# Swaps in a nanobody against an archaeal zinc ribbon protein

The target was a putative zinc ribbon domain-containing protein from Archaea.

Target sequence, possibly one domain of the protein: MVDCESCGMPMEKLGDFGGGKMENRFCVHCCDGEGNLKSREEVRSGMARFMMSPEGETMLGRKIESIEEAEKLAEAHMSNMPAWKD

Starting nanobody, numbered sequentially along the chain: QVQLVESGGGLVQTGDSLRLSCAASGRTSSIRLMGWFRQAPGKERELVAAILKLFSEEYYADFAKGRFTISRDNAKNMLYLRMSSLKPEDTAVYYCAASRELRYSSSPEDYDYWGQGTQVTVSS

Backbone model:
Amino acid sequence: MVDCESCGMPMEKLGDFGGGKMENRFCVHCCDGEGNLKSREEVRSGMARFMMSPEGETMLGRKIESIEEAEKLAEAHMSNMPAWKD
Amino acid sequence: QVQLVESGGGLVQTGDSLRLSCAASGRTSSIRLMGWFRQAPGKERELVAAILKLFSEEYYADFAKGRFTISRDNAKNMLYLRMSSLKPEDTAVYYCAASRELRYSSSPEDYDYWGQGTQVTVSS
């Protein structure tokens, strides 16, 4: 099990990896259909939407009710990820 | 496969501060959630604080809010609990715990790995 270098989500099964390639550093959610990393803004938007989804609520143990809050948390988290940190 | 060892407990007076440490070793990359629990004599283990690997989301029991701070040093595989304004009712054995599941839980049953515990005694 390794973590996506873009968003931090764990990747175990082939379907978790971008493009279905076990060597990919990035997960399926952070990649386009070819397995290439999306833009920073696209990843942030997707992460925020996940955090507000039923799955995100279960993971976090709370409901985020504001897209503004979710995007703020997503940006803060991404700033520490290998793909996005300066 | 993961070992957790707590330290930093002891006897302190009401109003004192104390920092607990938990050293994790073994296959620590599998850990997704870490937390501190406590158990006073005759009581069930209860969550004190937890930290989720994703987003570094922190969780606190109501009695801990404003007084306790959880933190993690991933490079050193250390989990900390800084406790301030300690009260006699904080007297308990404090346990470090870890889960492989990427989801918050306050239930001891959802944690896979446990330390041996460290005694904190707060005198009046």
């Amino acid at each position: 099990m390794v973590d996506c270098e873009s968003c931090g989500m764990p990747m175990e099964k082939l379907g978790d990896f971008g493009g279905g390639k076990m060597e990919n550093r990035f997960c399926v959610h952070c990649c386009d259909g070819e397995g290439n990393l999306k833009s920073r803004e696209e990843v942030r938007s997707g992460m925020a939407r996940f955090m507000m989804s039923p799955e995100g609520e279960t993971m976090l143990g709370r409901k985020i009710e504001s897209i503004e809050e979710a995007e703020k948390l997503a940006e803060a988290h991404m700033s520490n990820m290998p793909a996005w940190k300066d | 496969q993961v070992q957790l060892v707590e330290s930093g407990g002891g006897l302190v007076q009401t109003g004192d501060s104390l920092r607990l440490s938990c050293a994790a070793s073994g296959r620590t990359s599998s850990i997704r959630l870490m937390g501190w629990f406590r158990q006073a004599p005759g009581k069930e283990r209860e969550l004190v604080a937890a930290i989720l690997k994703l987003f570094s989301e922190e969780y606190y029991a109501d009695f801990a809010k404003g007084r306790f701070t959880i933190s993690r040093d991933n490079a050193k595989n250390m989990l900390y609990l800084r406790m301030s304004s300690l009260k006699p009712e904080d007297t308990a054995v404090y346990y470090c715990a870890a889960s492989r599941e990427l989801r918050y839980s306050s239930s001891p049953e959802d944690y896979d790995y446990w330390g041996q515990g460290t005694q904190v005694t707060v005198s009046s």

All structures and binding outcomes here are computed predictions, with no experimental measurements behind them.

## 1. L54H and Y104N

Swapping L54H in CDR2 and Y104N in CDR3 was predicted to diminish binding sharply relative to the starting design, the initial running best. Binder L54 had rested against target G8, M9 and M59, while binder Y104 had shared a backbone-to-backbone hydrogen bond with target M59. The variant could not be placed reliably, and neither swap could be blamed alone.

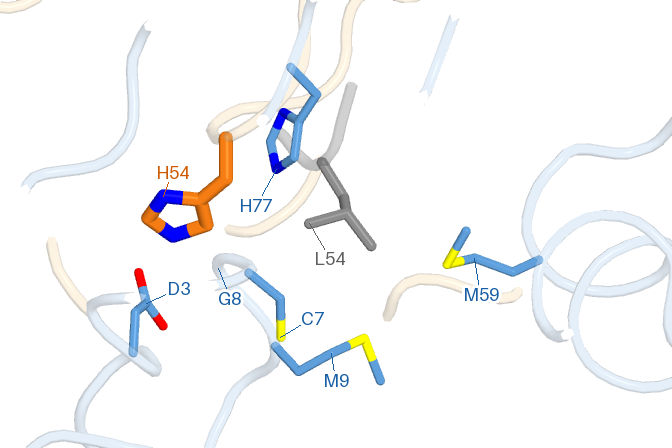
L54H overlaid on the earlier pose, with the old side chain gray, the new one orange and target residues, including G8, M9 and M59, blue. Each close-up shows one of several predicted models, with close polar atoms joined by dashes; the discussion ignores those that don't recur across predictions.

## 2. L54A and Y59F

With L54A and Y59F, both in CDR2, the modelled interaction got far weaker. Alanine removed most of the side chain that had met target G8, M9 and M59. Phenylalanine lacked the hydroxyl with which binder Y59 had presumably hydrogen-bonded to the target's L60 backbone. Either loss could have mattered, but no dependable complex emerged.

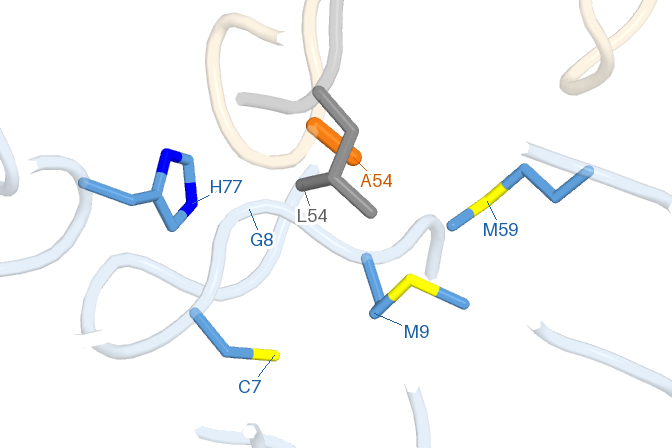
L54A beside target G8, M9, M59 and H77.

## 3. L54H and L102W

Pairing L54H with the CDR3 swap L102W left predicted binding about the same. Binder H54 hydrogen-bonded to target D3, H77 and N80, while W102 kept the leucine's contacts and added target G8 and H77. Elsewhere, binder F55 lost target M47 and binder E57 lost target L60, so gains and losses may have cancelled. Leucine at 54 was thus replaceable in this setting, but the running best stayed unchanged.

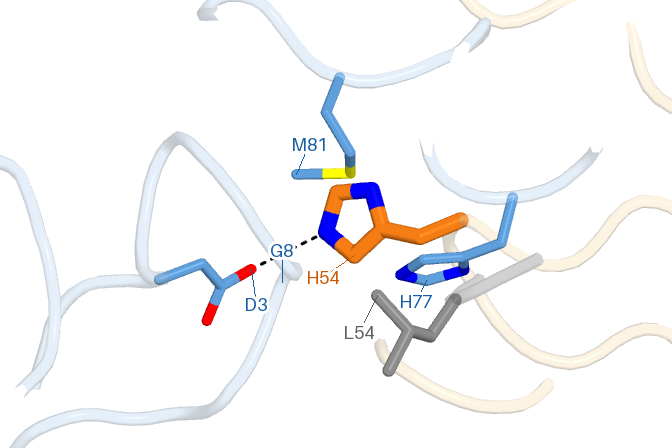
L54H near target D3, G8, H77 and M81, with the old binder overlaid on the new pose.

## 4. F55V

The design carrying F55V in CDR2 was expected to be a weaker binder. The phenylalanine had nestled among M47, M51, M59 and H77 on the target's helices. Valine retained M51 and H77 but missed the others, suggesting that it was too short for this largely hydrophobic patch. Binder L102 also lost target P10.

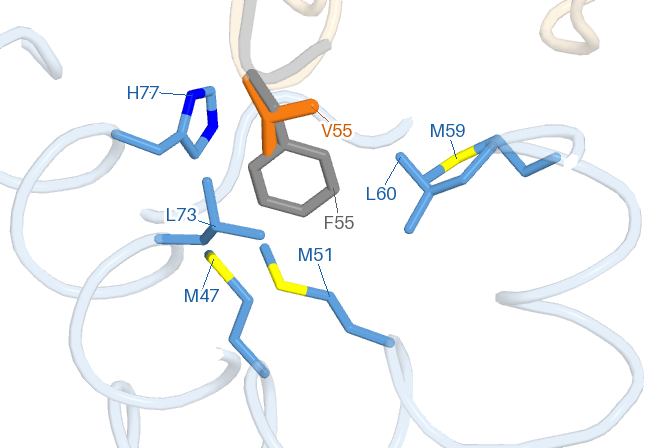
F55V among target M47, M51, M59 and H77.

## 5. F55A and E57Q

Together, the CDR2 swaps F55A and E57Q made the modelled interaction much weaker. Alanine removed the ring that had lain against the target's helices, and glutamine removed the charge behind binder E57's salt bridge to target R62. The new geometry was uncertain, and the two effects could not be separated.

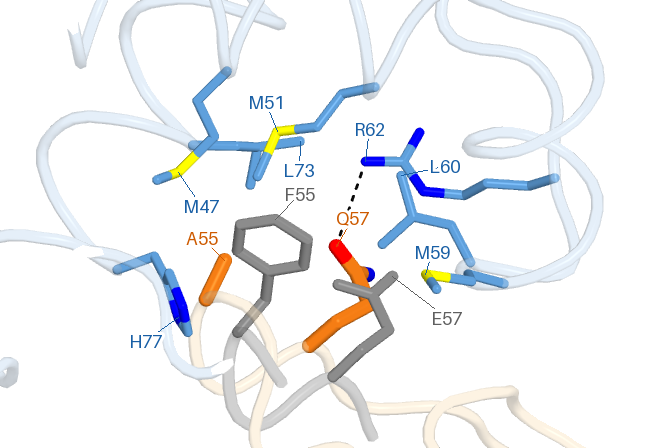
F55A and E57Q with target M47, M51, L60, R62 and H77.

## 6. L52Y and L54M

L52Y and L54M in CDR2 were predicted to diminish binding greatly. Both leucines had touched target M59. A bulkier, more polar tyrosine and a more flexible methionine may have fitted poorly around it, although there was no trustworthy pose to confirm this.

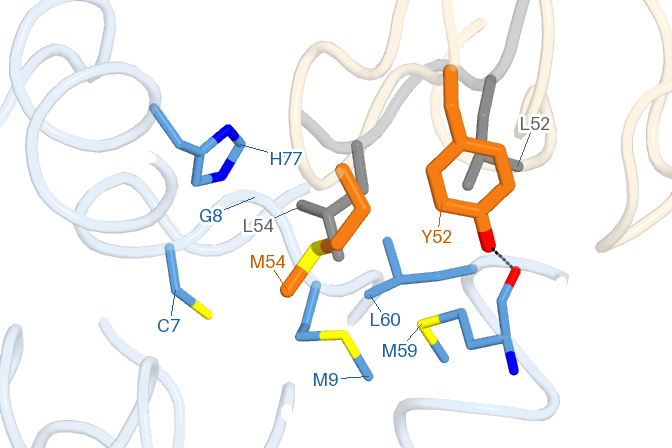
L52Y and L54M near target G8, M9, M59 and L60.

## 7. K53F and F55G

Combining K53F and F55G in CDR2 gave what was expected to be a far weaker binder. Phenylalanine could not replace binder K53's salt bridge to target D3, and glycine offered the target's methionines no side chain at all. Glycine may also have loosened the loop, but the variant's placement remained unresolved.

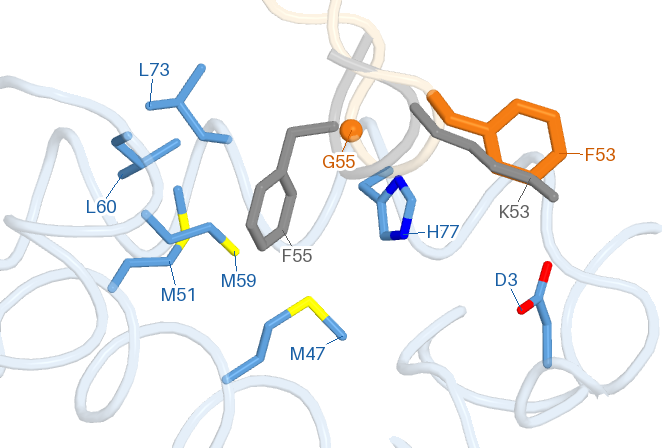
K53F and F55G overlaid on the earlier pose, beside target D3, M47, M51 and H77.

## 8. F55L and R103F

The modelled interaction got much weaker with F55L in CDR2 and R103F in CDR3. Leucine kept position 55 hydrophobic but gave up the flat ring, while phenylalanine replaced a flexible, charged chain that had lain along target T58 and M59. Without a reliable complex, the contacts could not explain so large a drop.

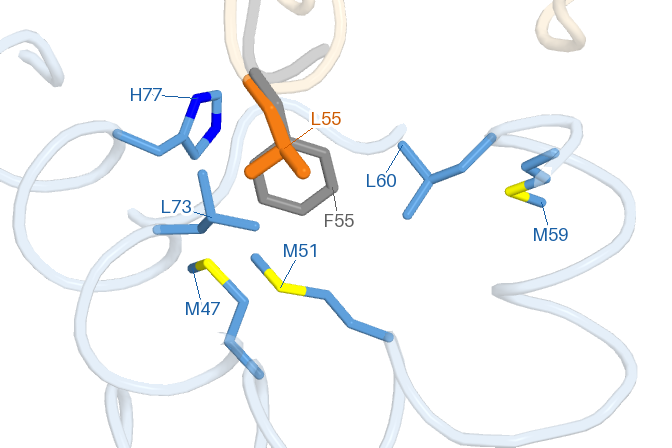
F55L among target M47, M51, M59 and H77.

## 9. L54Y

On its own, L54Y was predicted to diminish binding. The CDR2 tyrosine kept target G8, hydrogen-bonded to D3 and reached H77 and M81, but gave up M9 and M59. Histidine had made a similar trade in design 3 at no net cost, though alongside W102. Extra hydrogen bonds here apparently did not guarantee a gain.

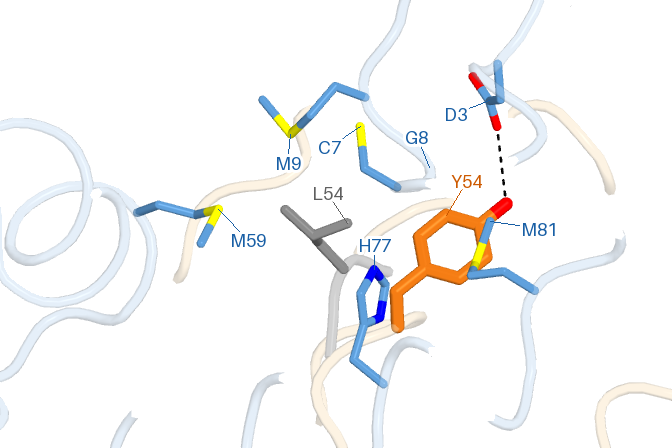
L54Y with target D3, G8, M9, M59, H77 and M81.

## 10. L52W and Y104L

With L52W in CDR2 and Y104L in CDR3, the nanobody was expected to be a much weaker binder. Both original residues had met target M59, Y104 through its backbone. Leucine could in principle keep that hydrogen bond, so crowding by tryptophan or a reshaped CDR3 was plausible, but no convincing bound arrangement was found.

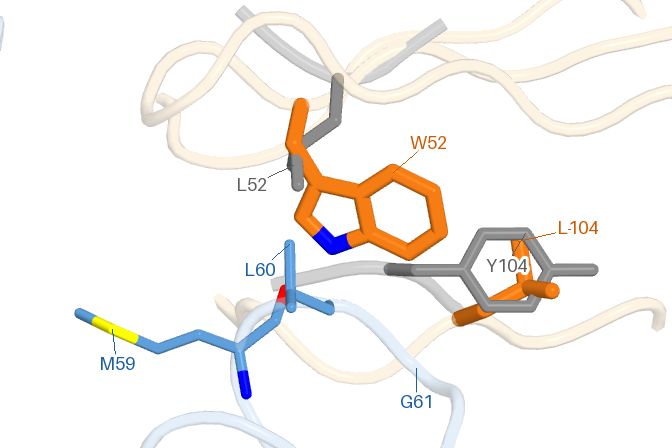
L52W and Y104L beside target M59, L60 and G61.

## 11. L102R

The CDR3 swap L102R made the modelled interaction weaker. Arginine touched target M9, P10 and M59, just as leucine had. Binder F55 gained target F50, and binder R32 lost target M1. These shifts explained little, though placing a charge against nonpolar residues may have been costly.

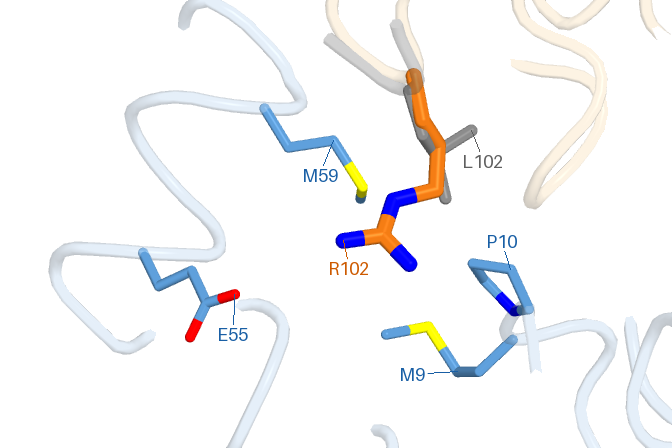
L102R near target M9, P10, E55 and M59.

## 12. Y59L and R103I

Y59L in CDR2 and R103I in CDR3 were predicted to diminish binding. Binder L59 lost the hydrogen bond to the target's L60 backbone and only grazed that loop, whereas I103 preserved contact with target T58 and M59. The lost bond was a plausible but unisolated cause. New contacts from binder L52 and Y104 to the same loop did not appear to compensate.

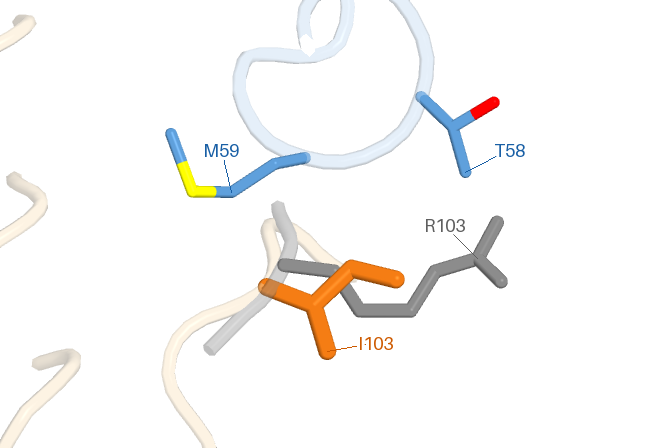
R103I beside target T58 and M59.

## 13. F55I

The F55I design was expected to be a weaker binder. Isoleucine touched target M51, L60 and H77 but lost M47, M59 and the backbone hydrogen bond to H77. Binder E57 also slipped off target L60. As with valine, hydrophobicity alone seemed insufficient without the ring's reach and shape.

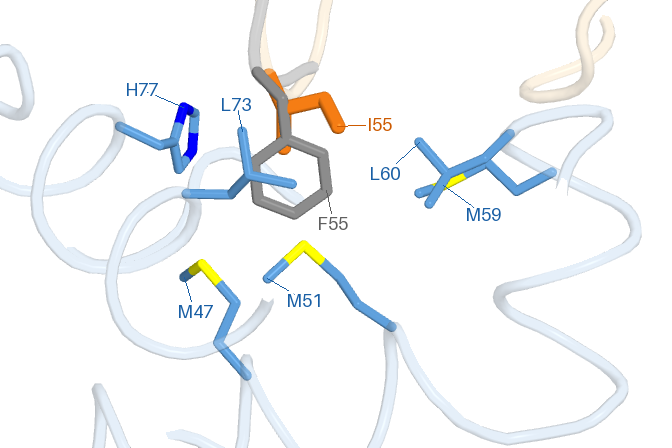
F55I among target M47, M51, L60 and H77.

## 14. R32Y

R32Y in CDR1 was predicted to boost binding. Tyrosine kept the arginine's contacts with target M1 and P10 and added a hydrogen bond to target D3. Its ring probably suited the nonpolar surface while its hydroxyl reached the acid. This design became the running best.

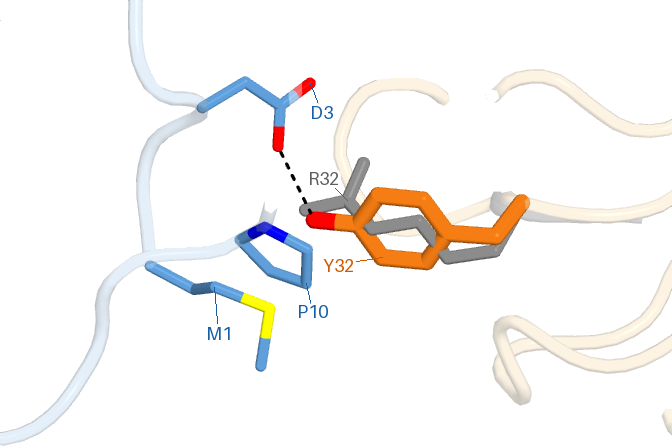
R32Y with target M1, D3 and P10.

## 15. E57M and L102M

Adding E57M in CDR2 and L102M in CDR3 to the R32Y design made the modelled interaction stronger. Binder M57 gave up the salt bridge to target R62 and instead lay against both L60 and R62, perhaps a better match for their hydrocarbon portions. Binder M102 kept only target P10, while L54 lost target G8 and M59 and F55 lost target M59. The contacts therefore did not readily explain the gain. Both swaps were carried forward.

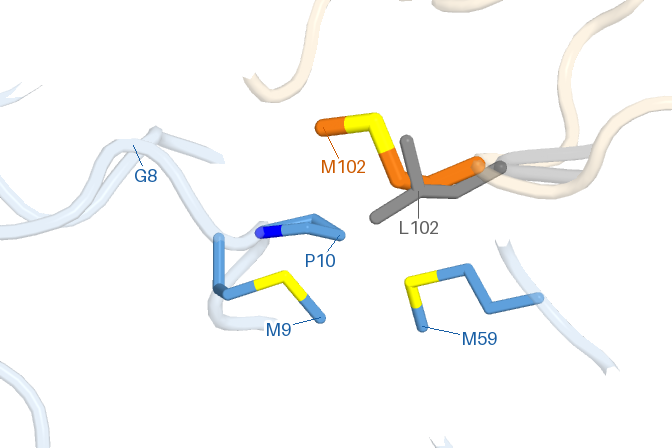
L102M near target G8, M9, P10 and M59.

## 16. M102T and Y104D

Against the new running best, the CDR3 swaps M102T and Y104D were predicted to diminish binding severely. Threonine shortened the side chain that had reached target P10, and aspartate put a charge where the binder's backbone had bonded to target M59. Both may have been too polar for this surface, but the pose was too uncertain to tell.

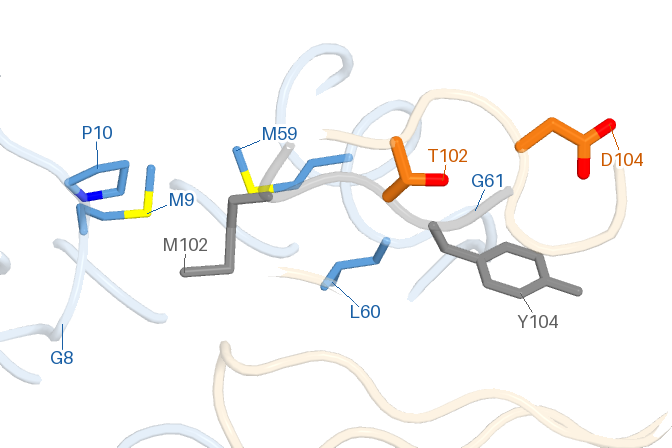
M102T and Y104D overlaid on the earlier pose, near target P10, M59, L60 and G61.

## 17. Y59N and E101K

With Y59N in CDR2 and E101K in CDR3, the design was expected to be a stronger binder. The smaller asparagine preserved the hydrogen bond to the target's L60 backbone and touched G61. Binder L52 gained target M59, and Y104 gained target L60 and G61, suggesting a snugger fit. Neither residue at binder position 101 made a lasting contact, although a longer-range charge effect remained possible. Both swaps joined the running best.

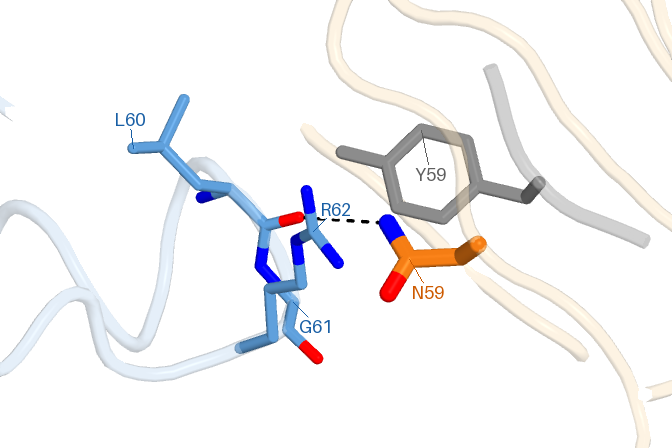
Y59N beside target L60, G61 and R62.

## 18. L52F

L52F in CDR2 made the modelled interaction weaker. Phenylalanine touched target M59 and L60, as leucine had, while binder L54 regained target G8 and M102 gained target M59. The contacts did not account for the decline, though the ring may have been an awkward fit. The swap was dropped.

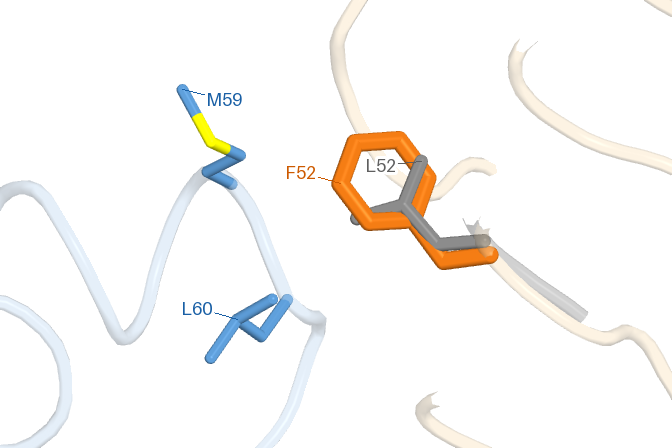
L52F against target M59 and L60.

## The overall best and what the target wants

Design 17 was the overall best. Carrying R32Y, E57M, Y59N, E101K and L102M, it was expected to be a far stronger binder than the start, and its interface was predicted with confidence.

Final sequence: QVQLVESGGGLVQTGDSLRLSCAASGRTSSIYLMGWFRQAPGKERELVAAILKLFSMENYADFAKGRFTISRDNAKNMLYLRMSSLKPEDTAVYYCAASRKMRYSSSPEDYDYWGQGTQVTVSS

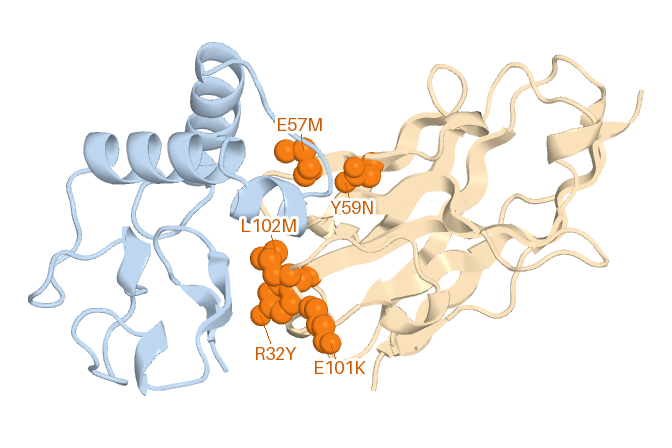
The whole final complex, with the target pale blue, the binder pale orange and side chains that differ from the start as orange spheres.

The predictions favored a hydrophobic CDR2 core against this methionine-rich target. Binder F55 supplied an aromatic ring against target M47, M51, L60, A74 and H77, flanked by leucines at 52 and 54. Flexible, nonpolar methionines, favored as a pair, reached target L60, R62 and I64 from position 57 and target M9 and P10 from position 102.

Around that core, they favored specific polar partners: binder Y32 and K53 for target D3, a small hydrogen-bonding side chain at 59 for the target's L60 backbone, and binder Y104 for a backbone bond to target M59.

They argued against smaller side chains at 55, aromatics at 52, a lone tyrosine swap at 54 and arginine at 102. Replacing binder K53, R103 or Y104, or removing the hydrogen-bonding group at 59, also accompanied weaker predicted binding, but these were tested only in paired swaps and remain less certain warnings.